Stepwise mutation of a nanobody against a bacterial HicB-like antitoxin

The target is a bacterial protein containing the HicB-like antitoxin domain of a toxin-antitoxin system.

Target sequence: MHNEFTAIVERDGKWFIAHCPEVPGANGQGKTKAECLKSLGAAIQLILDDRRDDALRGLPAGAKRELVAIG

Starting nanobody (VHH), numbered sequentially along the chain: QVQLVESGGGLVQAGGSLRLSCAASGRTFSDYNMAWFRRAPGKEREFVAAINWSGRSTYYTDSVKGRFTISRDHAKNTVSLQMNSLRPEDTAVYYCAANGFRGLAAAFVDSWGQGTRVTVSA

Predicted starting complex, target first:
Amino acid sequence: MHNEFTAIVERDGKWFIAHCPEVPGANGQGKTKAECLKSLGAAIQLILDDRRDDALRGLPAGAKRELVAIG
Amino acid sequence: QVQLVESGGGLVQAGGSLRLSCAASGRTFSDYNMAWFRRAPGKEREFVAAINWSGRSTYYTDSVKGRFTISRDHAKNTVSLQMNSLRPEDTAVYYCAANGFRGLAAAFVDSWGQGTRVTVSA
């Protein structure tokens, strides 16, 4: 099972820029395509970490967090 | 809208430290990923560090990793950049940035500060 995301890469002057359709708001940039994809991957991770933290706010006492694998 | 004001820049010798601060005002500070970018003389603005809105996750460009630390304080509406082991190559105007899309690309930044100059002498 791979944790892969779609990157849409474009040129913006001398920069590569990218966004991820699956993760609204995720974007990145780099002087090379490789750097750009690394930047986008970091943006995706930051957003997903936020979503996880948001989902855990306000849990009632006694609620338990469990992890479910997909695949 | 969020307004951003940077401070803490100055002249420092190589190996020294500086702490930059960015004061944010506006009702939606907690909705933004915050980042620092920098512009060296004759270069374009480049990414330095980012912190997500919760403050729990950070990302650094390779050249500053291990030397710079980004942090944020929601009570004070501030974001900070602690810069240690400074090198002449770190000389730049440093900009605080708010990104409502929560991405890292400069093209998608919603708000920029005016910048604070850091000069690192050999």

All structures and binding outcomes described here come from computational prediction, and none has been measured.

The first step, R102->G, removes a CDR3 side chain that rests against target I47. The binder with this mutation is predicted to be a stronger hit than the starting design and becomes the reference, the design on which further mutations are made. G102 only grazes target G25, A43 and I47, which suggests that fitting a long, charged side chain here costs more than its packing returns.

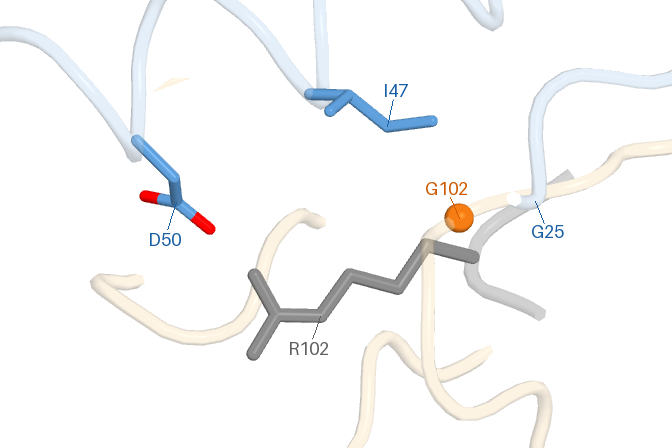
R102->G beside target G25, I47 and D50, with the old side chain in gray, the new residue in orange and target residues in blue. Only one of the repeated predictions is pictured each time, with dashes for its possible hydrogen bonds; the text goes by what most predictions agree on, which may be fewer bonds.

A107->R replaces a CDR3 alanine in marginal contact with target D12. Predicted affinity following the mutation turns out higher, and R107 is carried forward. The arginine lightly touches target D12, I17 and Q29. Attraction to the acidic D12 is a plausible reason, although no salt bridge appears at this stage.

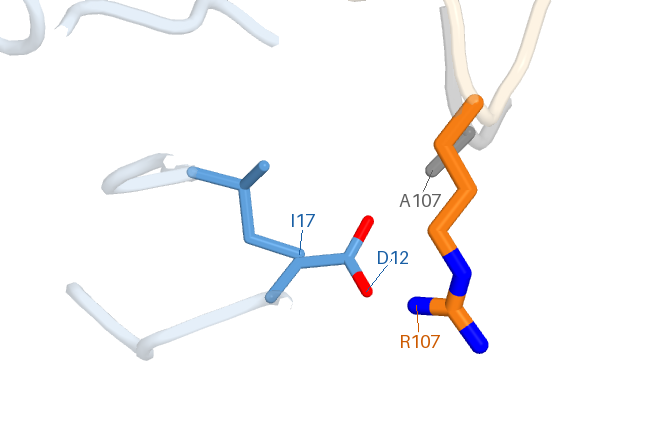
A107->R, shown with target D12 and I17.

In CDR2, N52->A shortens an asparagine that packs against target L46 and D50 and hydrogen bonds to D50 and the L46 backbone. Modelled in complex with the target, the variant is seemingly a much weaker binder, and N52 is kept. Alanine retains only the packing on D50, and neighbouring binder W53 loses its backbone hydrogen bond to that residue. The amide probably helps hold the loop against the target helix.

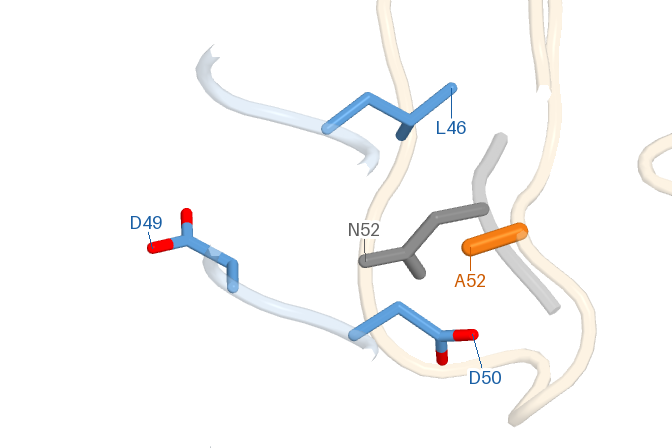
N52->A, shown with target L46, D49 and D50.

N52->D exchanges the same amide, bonded to target L46 and D50, for a carboxylate of similar size. The binder with aspartate is predicted to be a far weaker hit than the reference and is set aside. It cannot be placed reliably on the target, so its contacts are unknown. Aspartate lacks the amide's hydrogen bond donor and might be repelled by target D49 and D50.

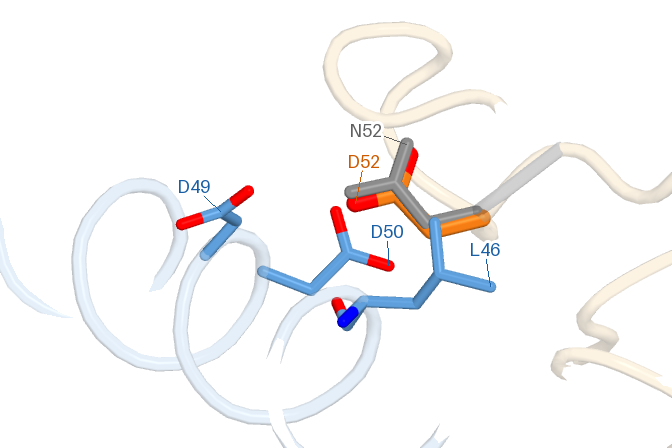
N52->D, laid onto the earlier design's pose, with target L46, D49 and D50.

Y59->K changes a CDR2 tyrosine that lies against target A42. Computed affinity turns out lower, so Y59 stays. The lysine reaches target A42, Q45 and L46, and binder L104 also gains contact with L46, but binder N52 loses its packing and hydrogen bond there. That disturbance may outweigh the added contacts.

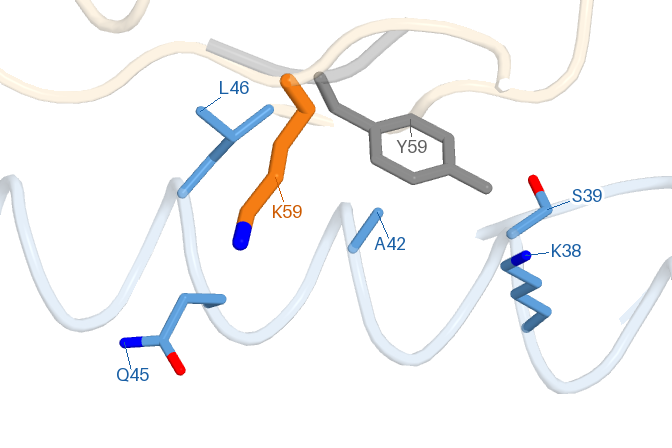
Y59->K, shown with target K38, S39, A42, Q45 and L46.

F101->G removes a CDR3 ring that sits on target G25. The modelled variant is seemingly a stronger binder and becomes the reference. G101 merely brushes target P24, G25, A26 and I47, so direct contacts do not explain the gain. A smaller residue may let CDR3 settle more easily along this target loop.

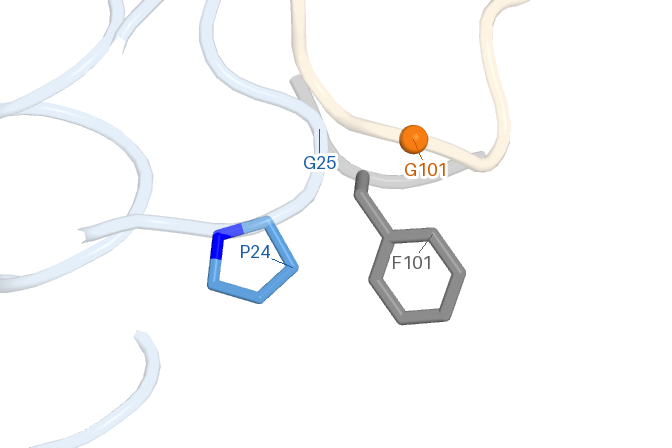
F101->G beside target P24 and G25.

G102->L adds a hydrophobic side chain where glycine skims target G25, A43 and I47. The binder with leucine is predicted to be a much weaker hit than the reference, which keeps G102. L102 packs against target A43, L46 and I47 and bonds to the G25 backbone, while binder G103 loses its own bond to G25 and binder A105 its packing on target N27. The added bulk appears to shift the loop out of its preferred alignment.

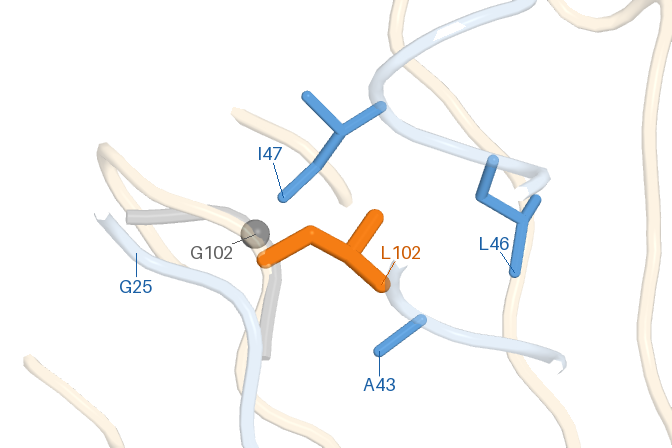
G102->L, shown with target G25, A43, L46 and I47.

A105->S/R107->A alters two CDR3 positions. In the reference, A105 lies along target N27, G28 and Q29, with a backbone hydrogen bond to N27, and R107 now leans on target I17. Predicted affinity following the pair turns out far lower, and neither mutation is kept. S105 preserves the alanine's contacts and adds a hydrogen bond to target Q29, whereas A107 hardly reaches target D12 and Q29. Given the earlier result at position 107, losing arginine probably contributes, but the serine's effect cannot be separated.

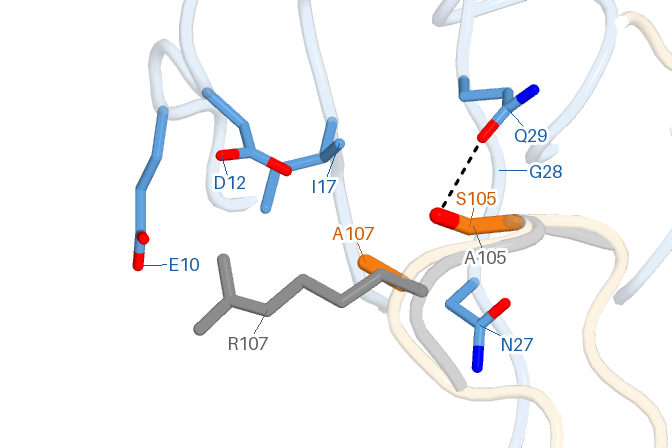
A105->S/R107->A, shown with target E10, D12, I17, N27, G28 and Q29.

W53->R/S54->R changes adjacent CDR2 residues. W53 hydrogen bonds to target D50 and covers target D50, D54 and R57, while S54 hydrogen bonds to target D50 and D53. In the modelled complex the variant is seemingly a stronger binder, and both arginines enter the reference. Each keeps a backbone hydrogen bond to target D50. Binder R53 forms salt bridges with target D50 and D54, binder R54 pairs with target D54, and binder R56 gains packing on target D53. Charge complementarity with this acidic helix likely outweighs placing R54 against the positively charged target R57, though neither mutation can be credited alone.

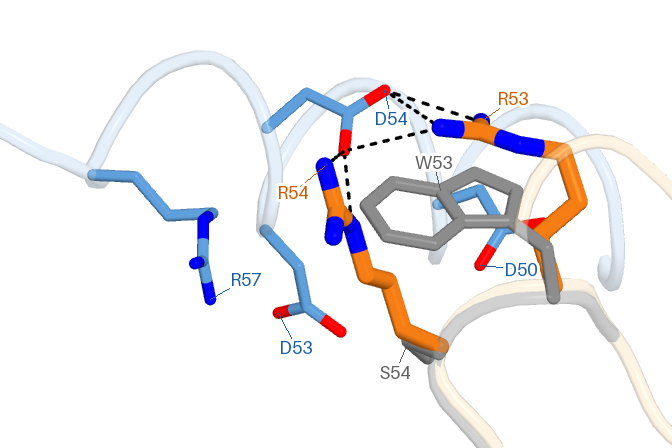
W53->R/S54->R, shown with target D50, D53, D54 and R57.

N52->Y puts an aromatic ring in place of the amide bonded to target L46 and D50. The binder with tyrosine is predicted to be a far weaker hit than the reference and is dropped. Y52 packs against target L46, I47 and D50 without the asparagine's hydrogen bonds, and binder R53 and R54 lose their backbone bonds to D50. Packing apparently cannot replace this polar network.

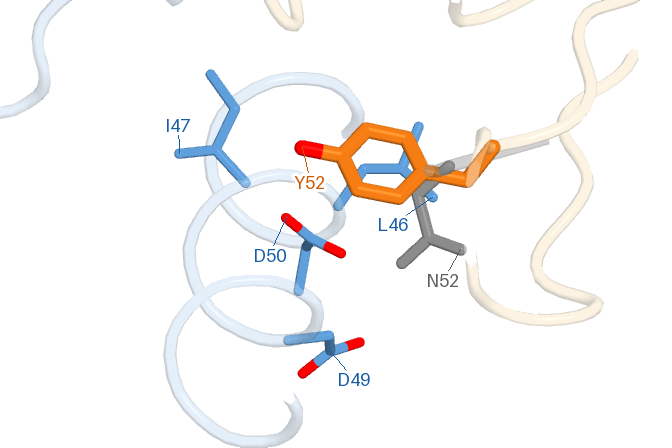
N52->Y, shown with target L46, I47, D49 and D50.

G101->S adds a small polar side chain to a CDR3 residue in light contact with target P24, G25, A26 and I47. Computed affinity turns out essentially unchanged, and the reference retains G101. Serine makes the same faint contacts and also brushes target N27, suggesting that the position accepts a small residue without strictly requiring glycine.

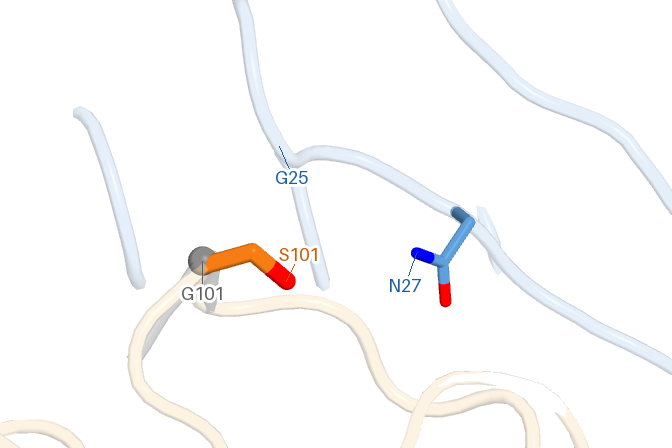
G101->S beside target G25 and N27.

N52->W/Y59->L replaces both the CDR2 asparagine bonded to target L46 and D50 and the tyrosine on target A42. Modelled with the target, the variant is seemingly a much weaker binder and is not carried forward. No dependable arrangement of the complex emerges. The result fits the other substitutions of N52, but the leucine may also contribute.

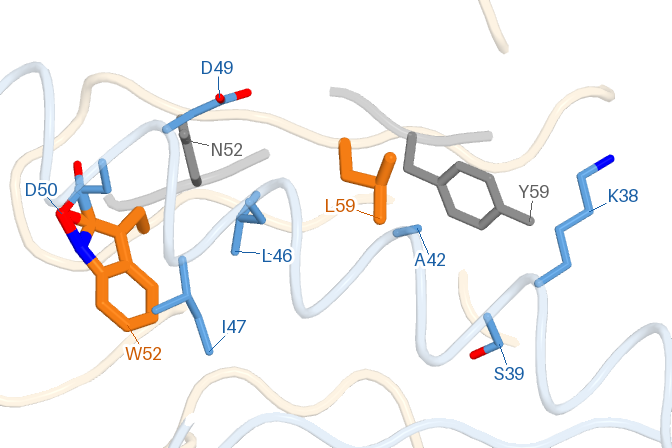
N52->W/Y59->L, shown with target K38, S39, A42, L46, I47, D49 and D50.

G102->H introduces an imidazole ring at the CDR3 glycine that grazes target G25, A43 and I47. The binder with histidine is predicted to be a weaker hit than the reference, so glycine stays. H102 rests on target I47, as the original arginine does, and again the contact seems not to repay the space it takes.

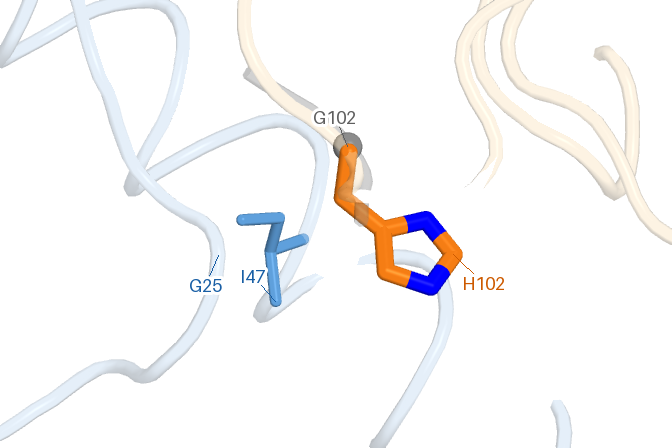
G102->H beside target G25 and I47.

A105->H enlarges the CDR3 alanine that lies along target N27, G28 and Q29. Predicted affinity following the mutation turns out much lower, and A105 is retained. Histidine keeps the backbone bond to target N27, packs against target I17 and Q29 and hydrogen bonds to Q29. However, the packing on N27 and G28 disappears, as does the backbone bond from binder A106 to Q29. The ring probably prevents the loop from lying close to the target strand.

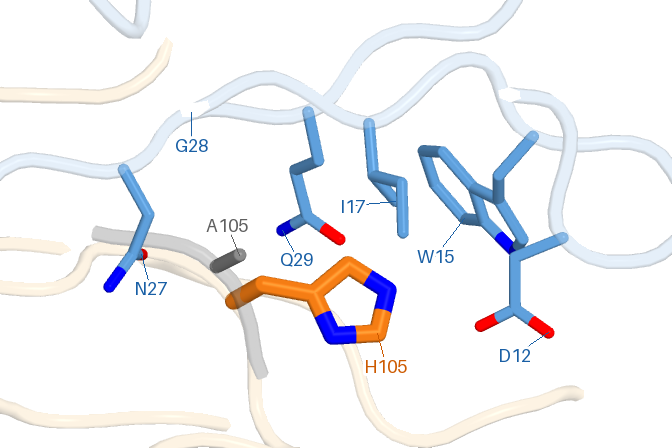
A105->H, shown with target D12, W15, I17, N27, G28 and Q29.

N52->K/F108->Q changes the asparagine that engages target L46 and D50 together with a CDR3 phenylalanine resting on target N27. The modelled variant is seemingly a far weaker binder, and the reference is unchanged. Its position on the target is too uncertain for contacts to be read. Loss of the N52 amide is a plausible cause, but the effect of replacing F108 is not isolated.

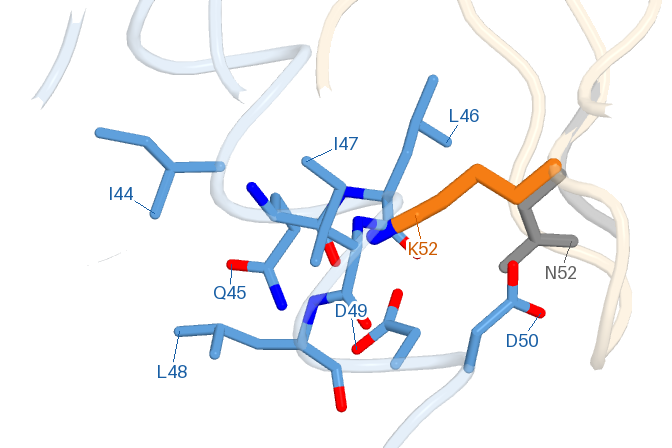
N52->K, laid onto the earlier design's pose, with target residues I44 through D50.

G103->P alters the CDR3 glycine whose backbone hydrogen bonds to that of target G25. The binder with proline is predicted to be a weaker hit than the reference and is set aside. P103 only just reaches target N27, the bond to G25 passes to binder G102, and binder L104 loses a backbone hydrogen bond to N27. Proline has no backbone NH and restricts the chain's conformation, either of which could upset this pairing.

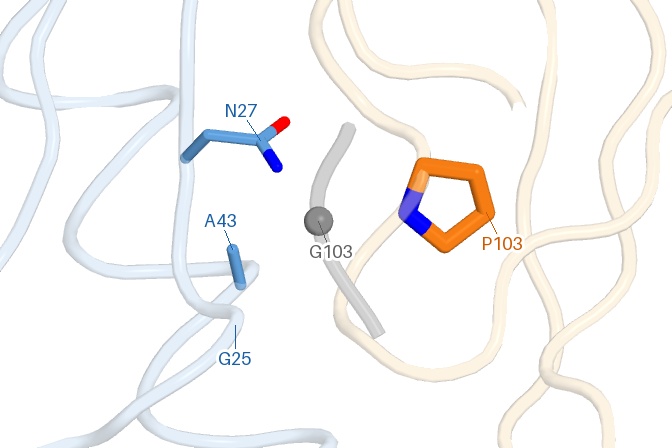
G103->P, shown with target G25, N27 and A43.

S57->W replaces a CDR2 serine that touches and hydrogen bonds to target D49. Computed affinity turns out far lower, so S57 stays. Tryptophan lies against target Q45 and L46 instead, and binder E46 gains a salt bridge with target K31. Meanwhile, binder N52 loses its bond to the target L46 backbone, and binder R53 and R54 lose their backbone bonds to target D50. The indole probably levers CDR2 out of position on the helix.

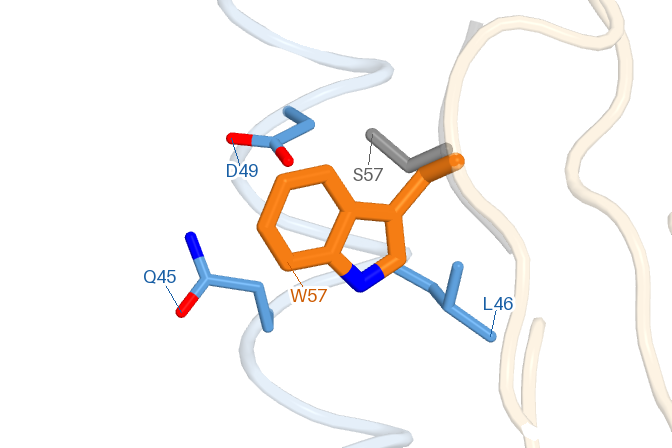
S57->W, shown with target Q45, L46 and D49.

G102->F places a phenyl ring where the CDR3 glycine lightly meets target G25, A43 and I47. The binder with phenylalanine is predicted to be a much weaker hit than the reference and is not kept. F102 packs against target I47 and bonds to the G25 backbone. These contacts alone do not explain the drop, but arginine, leucine and histidine also rank below glycine, pointing to limited room or a need for backbone flexibility.

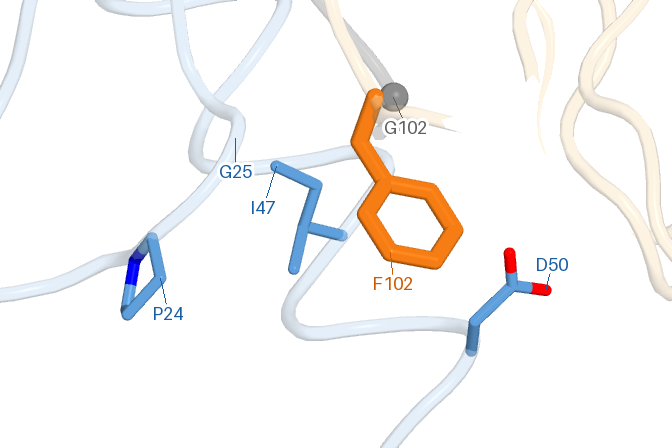
G102->F, shown with target P24, G25, I47 and D50.

The best design of the series carries W53->R/S54->R/F101->G/R102->G/A107->R. It is predicted to bind far better than the starting design, and its interface is modelled with confidence.

Final sequence: QVQLVESGGGLVQAGGSLRLSCAASGRTFSDYNMAWFRRAPGKEREFVAAINRRGRSTYYTDSVKGRFTISRDHAKNTVSLQMNSLRPEDTAVYYCAANGGGGLAARFVDSWGQGTRVTVSA

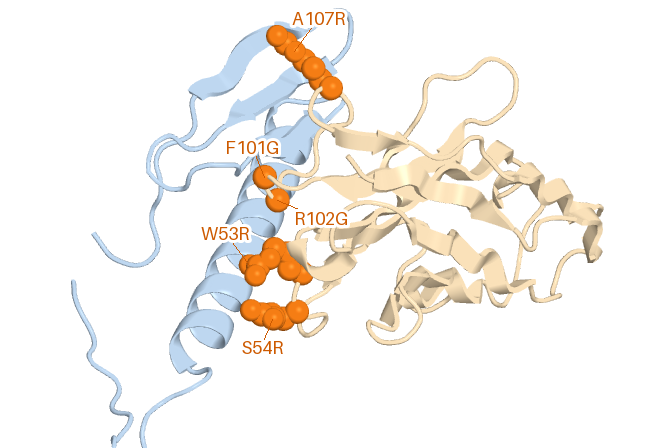
The whole final complex, with the target in pale blue, the binder in pale orange and side chains that differ from the start as orange spheres.

At the acidic helical patch of target D49, D50, D53 and D54, the predictions favor a polar, positively charged CDR2. Binder N52 appears central, since alanine, aspartate and tyrosine each fare far worse. A small hydrogen-bonding serine suits binder position 57, the arginines at 53 and 54 are favored as a pair, and binder R56 forms salt bridges with target D49 and D53. Beside target A42, tyrosine is preferred to lysine at binder position 59.

Along target G25 to Q29, the predictions favor a CDR3 that approaches closely through its backbone. On the binder, this means glycine or serine at 101, glycine at 102 and 103, and alanine rather than histidine at 105. Arginine is favored at 107, where it pairs with target D12 in the final model. Binder L104 bonds to target N27 and packs against A42 and A43, binder A106 bonds to target Q29, and binder F108 rests on N27. In the framework, E44 meets target W15 and K31, and D62 pairs with target K38. These supporting residues, like binder R56, are not tested individually. The predictions disfavor bulk at binder positions 52, 57, 101, 102 and 105, proline at 103, and added side-chain packing that comes at the expense of the existing backbone hydrogen bonds.